The target is the regulatory protein RecX from Bacillota.

Target sequence: MKITDISVTKKGRYALFVDGEFLFSAEEEALVRSGLRPGMETDIHTLEALRRESEYIYGREWALHLLEYKAYSRRMLLDRLRRQIDEDIAEQVADRLCELGLIDDRYYASTYARDLFRLKGYSRQRIAQALRQKGIEPDTIEEVLEQFDAGESDARLRELIRKKYARYLGEEKGRQRAVNALLRMGYKYGEIRPALAEVLEELGVEEELDPED

Starting binder sequence: MKKETKKQLLSVVRMAIMSLYDIGEPQYDKYIEQLEELHDKIRDDKITAEEAIEELADILEKILAYKDLERLYRLYFKAFLKQVERIAKREAEQ

Folding the sequences together gives this model.
């Protein structure tokens, strides 16, 4: 196999042509270390080693670019990388960034959970579900959820009902709509019923609610 | 689909996505989206080899139709399309 041309792109990567055909583009650092030049004979093993090293360098730089714009969990970063590089190389990139502290699932989960609690009004159970979807480990989820006091969660539920649903509570259809929305936020009926009853009493609504605790 | 066919198709799709990001021109953004969706369908076995080959070839041909595609990247996408054609030939020989 003969290297017939090496051409630079606008982005500073190098297109390799082998036996007259484009094979892949390589990162400059990897190409320089390989010692490969136009006119040289080479083999598939050397070319594959170059491709893998180049993908690692590319993936690392791409991951750093992504991190400039937002936080990522390890799973989120892997999902983005695997669309452009081999999955095993994407795993190596993610592991390295974890070692350097540039991605941190505990920090990500804590921040994301707090936002869901404060901005979306989600229950602890709904927050746990969202964290699982981001690939956060069960032990980390449990630790993050400890930051939410039970009394603070109850106060948040009542505040949510007062601010967002109070105007609907005068009619049964409006109360049903409020209950369904709160269920989707991850609250259970046993939590919703007493909170709803308390807000209704505060508002002076005459509707009877189930007296069950 | 066969494991080797899946691996080869994903390799072409990844190289195409990487190349379009490298070009960085907004007129290709819709093809990045289509290729990312295709990648996920192939990875998750939600598409047949024949369907994936047809969709990928169609996307590659549309990119090659752009008159202002830079010469070097035109060689990239021609090579990608040639690889898809080789995969299609192998699948037809079964």
């Amino acid at each position: 196999m003969k290297i017939t041309d090496i051409s630079v792109t606008k982005k500073g990567r190098y297109a390799l042509f082998v036996d007259g055909e484009f094979l892949f583009s390589a990162e400059e650092e990897a190409l320089v270390r390989s010692g490969l030049r136009p006119g040289m004979e080479t083999d598939i093993h050397t070319l594959e080693a170059l491709r893998r090293e180049s993908e690692y360098i590319y993936g690392r730089e791409w991951a750093l670019h992504l991190l400039e714009y937002k936080a990522y969990s390890r799973r989120m970063l892997l999902d983005r990388l695997r669309r452009q590089i081999d999955e095993d190389i994407a795993e190596q990139v993610a592991d390295r960034l974890c070692e350097l502290g540039l991605i941190d699932d505990r920090y990500y989960a804590s921040t994301y959970a707090r936002d869901l609690f404060r901005l979306k009004g989600y229950s602890r159970q709904r927050i746990a579900q969202a964290l699982r979807q981001k690939g956060i480990e069960p032990d980390t989820i449990e630790e993050v959820l400890e930051q939410f006091d039970a009394g603070e969660s109850d106060a948040r539920l009542r505040e949510l009902i007062r601010k967002k649903y109070a105007r609907y509570l005068g009619e049964e259809k409006g109360r049903q709509r409020a209950v369904n929305a709160l269920l989707r936020m991850g609250y259970k009926y046993g939590e919703i019923r007493p909170a709803l009853a308390e807000v209704l009493e505060e508002l002076g609504v005459e509707e009877e609610l189930d007296p069950e605790d | 689909m066969k494991k080797e066919t899946k691996k080869q198709l994903l390799s072409v799709v990844r190289m195409a996505i990487m190349s379009l990001y490298d070009i960085g021109e907004p007129q290709y953004d819709k093809y990045i989206e289509q290729l990312e969706e295709l990648h996920d369908k192939i990875r998750d076995d939600k598409i047949t080899a024949e369907e994936a080959i047809e969709e990928l070839a169609d996307i590659l041909e549309k990119i090659l139709a752009y008159k202002d595609l830079e010469r070097l990247y035109r060689l990239y996408f021609k090579a990608f399309l040639k690889q898809v054609e080789r995969i299609a030939k192998r699948e037809a020989e079964q």

All structures and binding effects described here came from computation, not measurement.

## Candidate 1: M18Q and E37K

With M18Q and E37K, the binder's predicted hold on the target tightened. Binder Met18, in helix 1, had rested against target Arg13 and Tyr58. Gln18 kept the Tyr58 contact and hydrogen-bonded to Arg13 and the backbone of target Gln84, suggesting that an amide suited this partly polar spot. Binder position 37 made no lasting contact either way, though its effect was not separated. This candidate became the parent, the best design so far and the base for further edits.

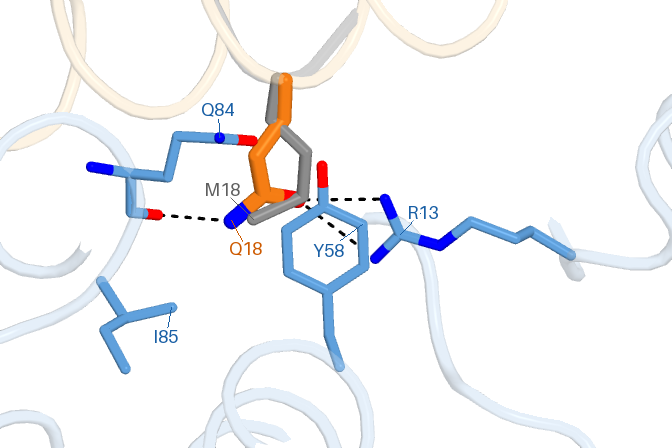
M18Q is shown with the old side chain gray, the new one orange, and target Arg13, Tyr58, Gln84 and Ile85 blue. Only one of the repeated predictions is pictured each time, with dashes for its possible hydrogen bonds; a bond that most other predictions lack is treated as absent in the text.

## Candidate 2: R43Y and Y76I

With R43Y and Y76I, the binder likely ranked far above the parent. Binder Arg43, in helix 2, had put a positive charge beside target Arg82. Tyr43 kept that contact without the presumed repulsion and hydrogen-bonded to target Glu87. In helix 4, binder Ile76 retained target Phe22 but gave up the tyrosine's contact with Ala15 and hydrogen bond to Ser25. Binder Asp22 also gained a salt bridge to target Lys10. Both edits were carried forward, sharing the credit.

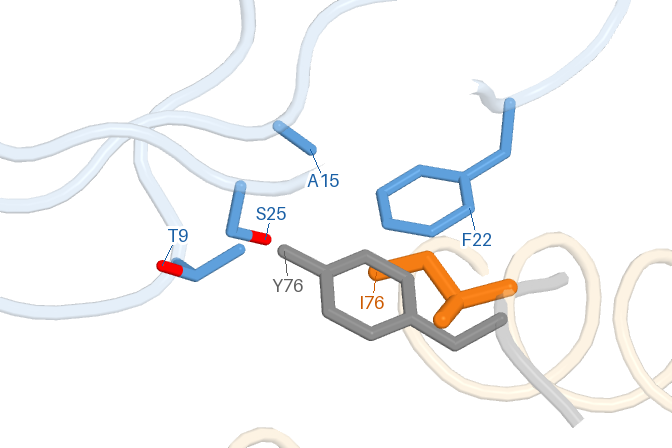
Y76I is shown with target Thr9, Ala15, Phe22 and Ser25.

## Candidate 3: Q18L, D22Y and Y73N

What Q18L, D22Y and Y73N did, basically, was sharply reduce predicted binding. On the binder, Leu18 could not make the glutamine's hydrogen bonds. Tyr22 hydrogen-bonded to target Glu27 but forfeited the salt bridges to Lys10 and Arg13, and Asn73 only grazed target Thr9, whose backbone the tyrosine had bonded. Binder Arg14 lost its hydrogen bonds to the target backbone too. These polar losses plausibly added up, and the parent stayed.

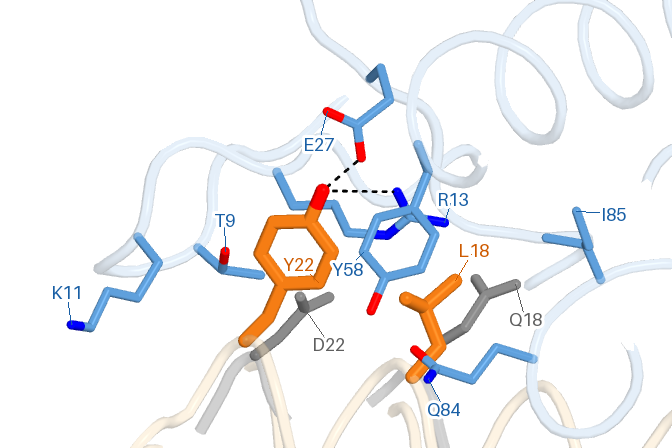
D22Y and Q18L are shown with target Thr9, Lys11, Arg13, Glu27, Tyr58, Gln84 and Ile85.

## Candidate 4: M15L and A79T

With M15L and A79T, the modelled hold loosened greatly. Binder Leu15 lay against target Phe24, as the methionine had, and binder Thr79 against target Phe22, as the alanine had. These unchanged contacts did not explain the drop. Neither edit was kept here.

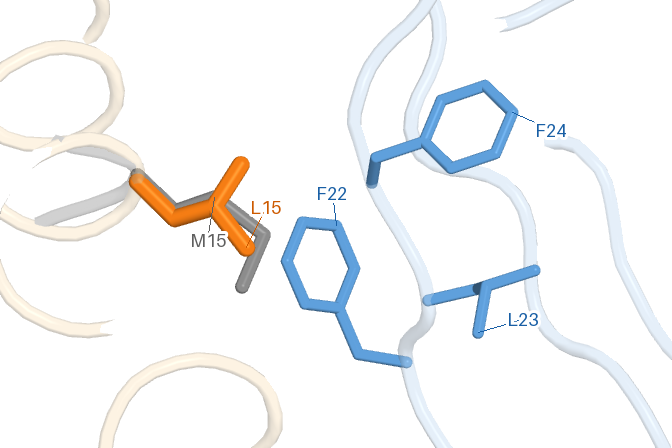
M15L is shown with target Phe22, Leu23 and Phe24.

## Candidate 5: R14T and Q18L

With R14T and Q18L, the binder likely fell far below the parent, and no reliable bound arrangement emerged. In the parent, binder Arg14 had hydrogen-bonded to the backbones of target Arg82 and Ile85 and formed a salt bridge with Asp86. Threonine is short and uncharged, so it probably could not replace that anchor, although losing the hydrogen bonds of binder Gln18 may also have mattered. The parent stayed.

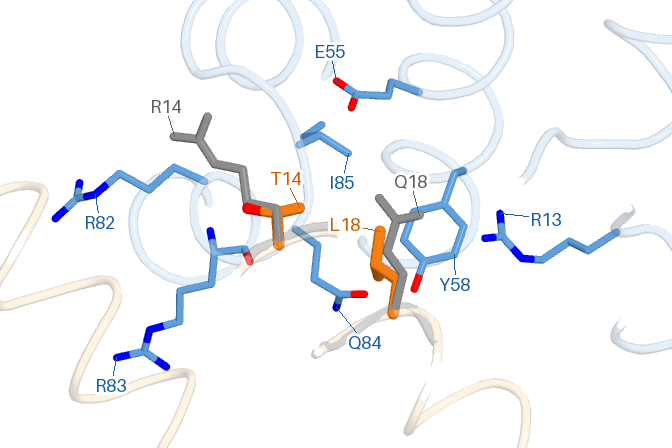
R14T and Q18L, laid onto the parent's pose, are shown with target Arg13, Glu55, Tyr58 and Arg82 through Ile85.

## Candidate 6: M15L and F80L

M15L and F80L basically left predicted binding as it was. Binder Leu15 still met target Phe24, and binder Leu80 still met target Phe22, suggesting that aliphatic side chains could serve against these rings. Binder Glu25 replaced Asp22 as the salt-bridge partner of target Lys10. The result cast suspicion on A79T in candidate 4, unless F80L had offset a cost of M15L. The parent was retained.

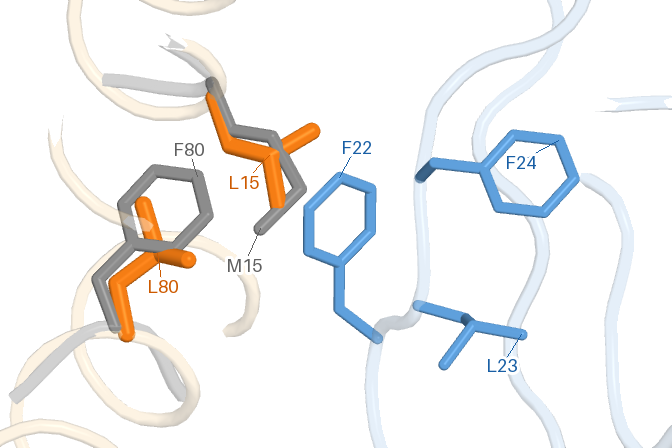
M15L and F80L are shown with target Phe22, Leu23 and Phe24.

## Candidate 7: E36Q and D40N

With E36Q and D40N, the computed hold became much looser. Binder Glu36 and Asp40, a turn apart on helix 2, had each formed a salt bridge with target Arg83. Gln36 still touched the arginine, while Asn40 hardly reached it. Because amides preserve the shape of these acids but not their charge, lost attraction was the likely cause. Both edits were dropped.

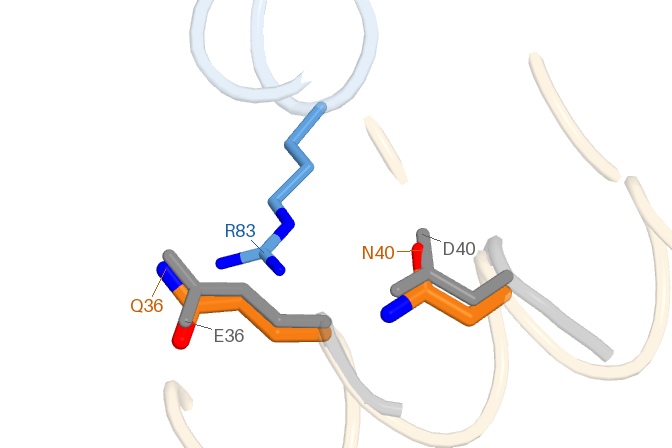
E36Q and D40N are shown with target Arg83.

## Candidate 8: M15N, Y43R and E61K

With M15N, Y43R and E61K, the binder was predicted to rank far below the parent, and it docked differently. Binder Asn15 met target Leu100 instead of Phe24, and binder Arg43 lacked the tyrosine's contacts with target Arg82 and Glu87. Binder position 61 had no stable partner before or after. Trading a hydrophobic side chain for a polar one while restoring a positive charge may have undermined the original arrangement. The parent stayed.

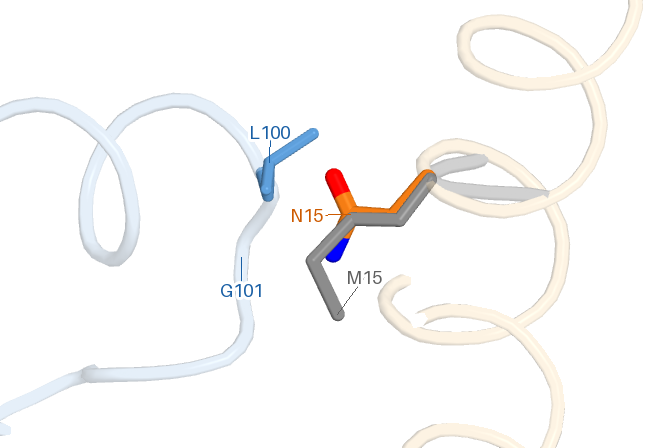
M15N is shown with target Leu100 and Gly101, with the old binder laid onto the new pose.

## Candidate 9: Q18M and E36D

The basic effect of Q18M and E36D was to reduce predicted binding. Binder Met18 touched target Tyr58 and Gln84 without the glutamine's hydrogen bonds, and binder Arg14 lost its own to the target backbone. The shorter binder Asp36 kept the salt bridge to target Arg83, so the missing hydrogen bonds seemed the likelier explanation. Neither edit was kept.

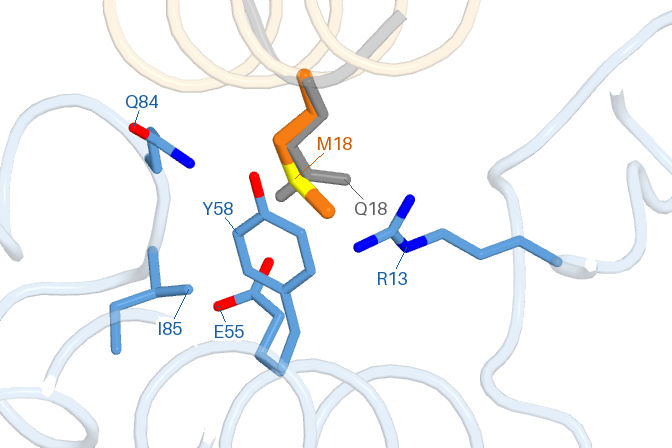
Q18M is shown with target Arg13, Glu55, Tyr58, Gln84 and Ile85.

## Candidate 10: M15L, K78E and A79T

With M15L, K78E and A79T, the predicted hold tightened. Binder Leu15 and Thr79 kept their contacts with target Phe24 and Phe22, respectively, while binder Asp22 lost its salt bridge to target Lys10. Only K78E distinguished this design from candidate 4, so that edit made the difference in this background. Yet binder position 78 had no lasting target contact with either charge, leaving the gain unexplained by contacts. All three edits passed into the new parent.

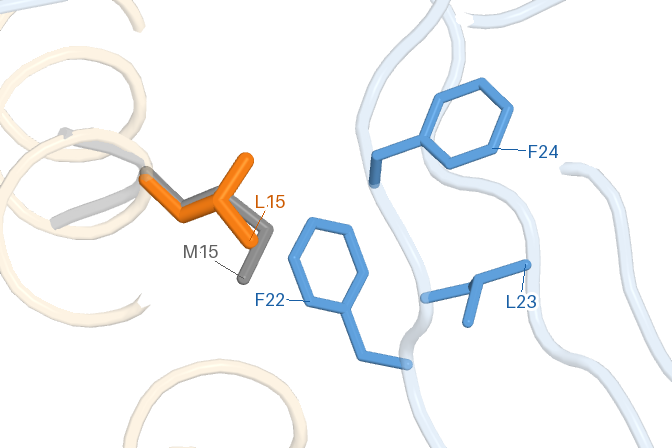
M15L is shown with target Phe22, Leu23 and Phe24.

## Candidate 11: E25D and E51A

With E25D and E51A, the binder likely ranked alongside the parent. Neither binder position 25, in a loop, nor 51, in helix 3, engaged the target consistently before or after, which fitted the lack of change. The parent stayed.

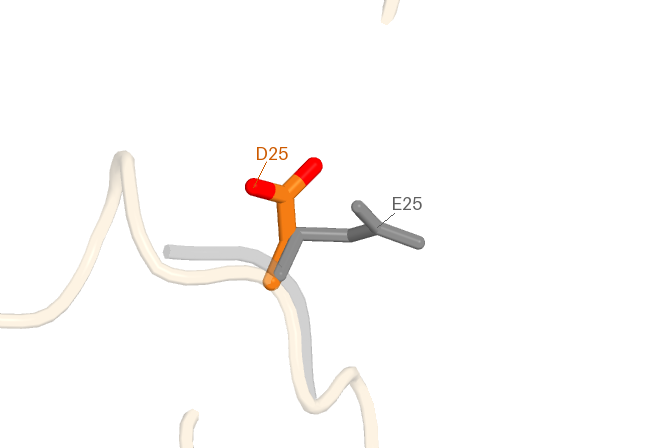
E25D is shown, with no target residue close enough to draw.

## Candidate 12: E36Q and L75M

What E36Q and L75M did was lower predicted binding. Binder Met75 leaned on target Phe17 just as the leucine had. Binder Gln36 stayed against target Arg83 but lost the salt bridge, making charge the more evident suspect, as in candidate 7. Both edits were discarded.

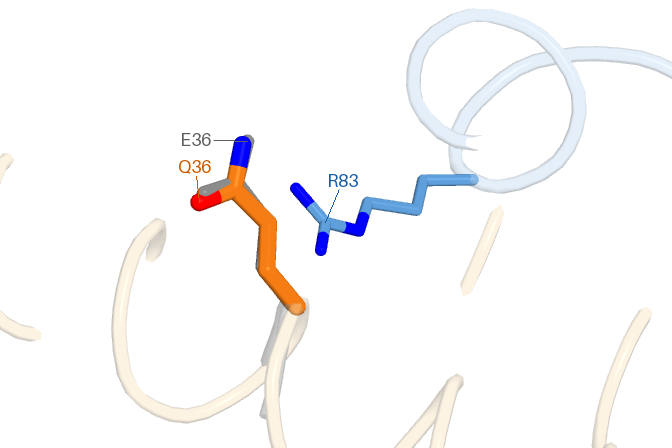
E36Q is shown with target Arg83.

## Candidate 13: V12I, D22E and H39F

With V12I, D22E and H39F, the modelled hold loosened. Binder position 12 remained without a regular partner. The longer binder Glu22 kept the salt bridge to target Arg13 and added hydrogen bonds to Thr9 and the Lys11 backbone, while binder Tyr73 shifted from target Thr9 to Lys10. Binder Phe39 still touched target Arg82 and Arg83 but could not make the histidine's hydrogen bond to the Arg82 backbone, a possible reason for the decline. The parent stayed.

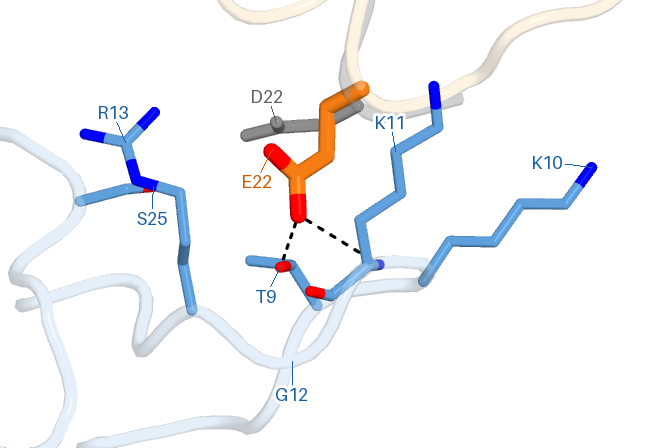
D22E is shown with target Thr9 through Arg13 and Ser25.

## Candidate 14: Y73E and Q83E

With Y73E and Q83E, the binder was expected to rank about level with the parent. Binder Glu73 gave up the tyrosine's contact and hydrogen bond with target Thr9 and only brushed Lys10, while binder position 83 lost a faint touch on target Phe22. Compensation may have come from binder Glu70 pairing with target Lys10 and binder Thr79 hydrogen-bonding to the target's Phe22 backbone. The parent was retained.

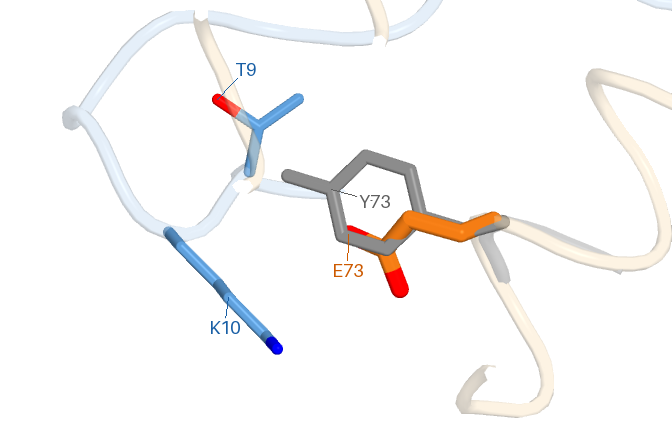
Y73E is shown with target Thr9 and Lys10.

## Candidate 15: I17D and E36Q

I17D and E36Q basically reduced predicted binding. Binder Ile17 had nestled against target Arg83 and Gln84, and Asp17 traded that packing for a hydrogen bond to Gln84. Binder Tyr21 lost contact with target Gln84, and binder Gln36 again lacked the salt bridge to target Arg83. Either edit could have been responsible, and neither was kept.

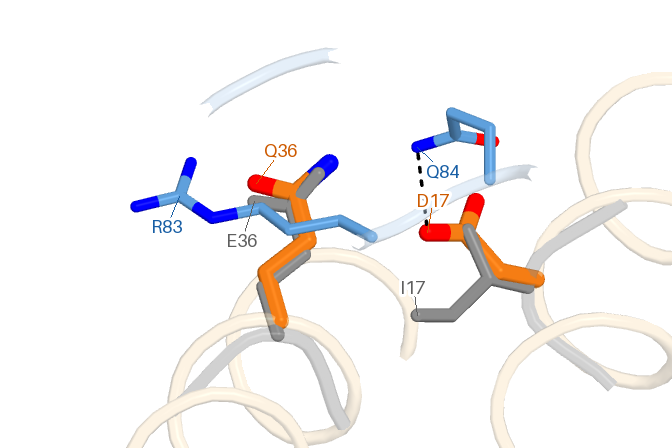
I17D and E36Q are shown with target Arg83 and Gln84.

## The overall best design

Candidate 10, carrying M15L, M18Q, E37K, R43Y, Y76I, K78E and A79T, was predicted to bind far better than the starting design, with a confidently modelled interface.

Final binder sequence: MKKETKKQLLSVVRLAIQSLYDIGEPQYDKYIEQLEKLHDKIYDDKITAEEAIEELADILEKILAYKDLERLYRLIFETFLKQVERIAKREAEQ

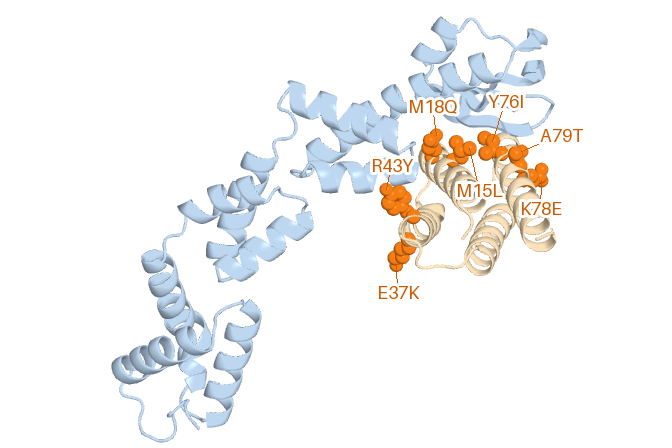
The final complex is shown with the target pale blue, the binder pale orange, and side chains differing from the start as orange spheres.

## What this target wants from a binder

The predictions favored polar, well-matched partners for the target's stretch from Arg82 to Glu87, though edits always came in groups, so individual roles were inferred. On the binder, these were a long, positive Arg14 reaching target Asp86 and nearby backbone, acidic Glu36 and Asp40 facing target Arg83, a hydrogen-bonding His39, and a neutral Tyr43 beside target Arg82. Binder Gln18 linked target Arg13 and Gln84, an acid at binder position 22 paired with Arg13, and binder Ile17 and Tyr21 supplied packing around Gln84.

Against the target's strands, the favored design placed mostly hydrophobic binder side chains: Leu15 at target Phe24, Leu72 and Leu75 at target Phe17, and Ile76 and Phe80 at target Phe22. Binder Tyr73 and Phe80 appeared replaceable, whereas the pair Leu15 and Thr79 was favored only with Glu78.

The predictions argued against shortening binder Arg14, neutralizing the acids facing target Arg83, putting a positive charge beside target Arg82, making binder positions 15 or 17 polar, and replacing the hydrogen-bonding side chains at binder positions 18 and 39 with nonpolar ones.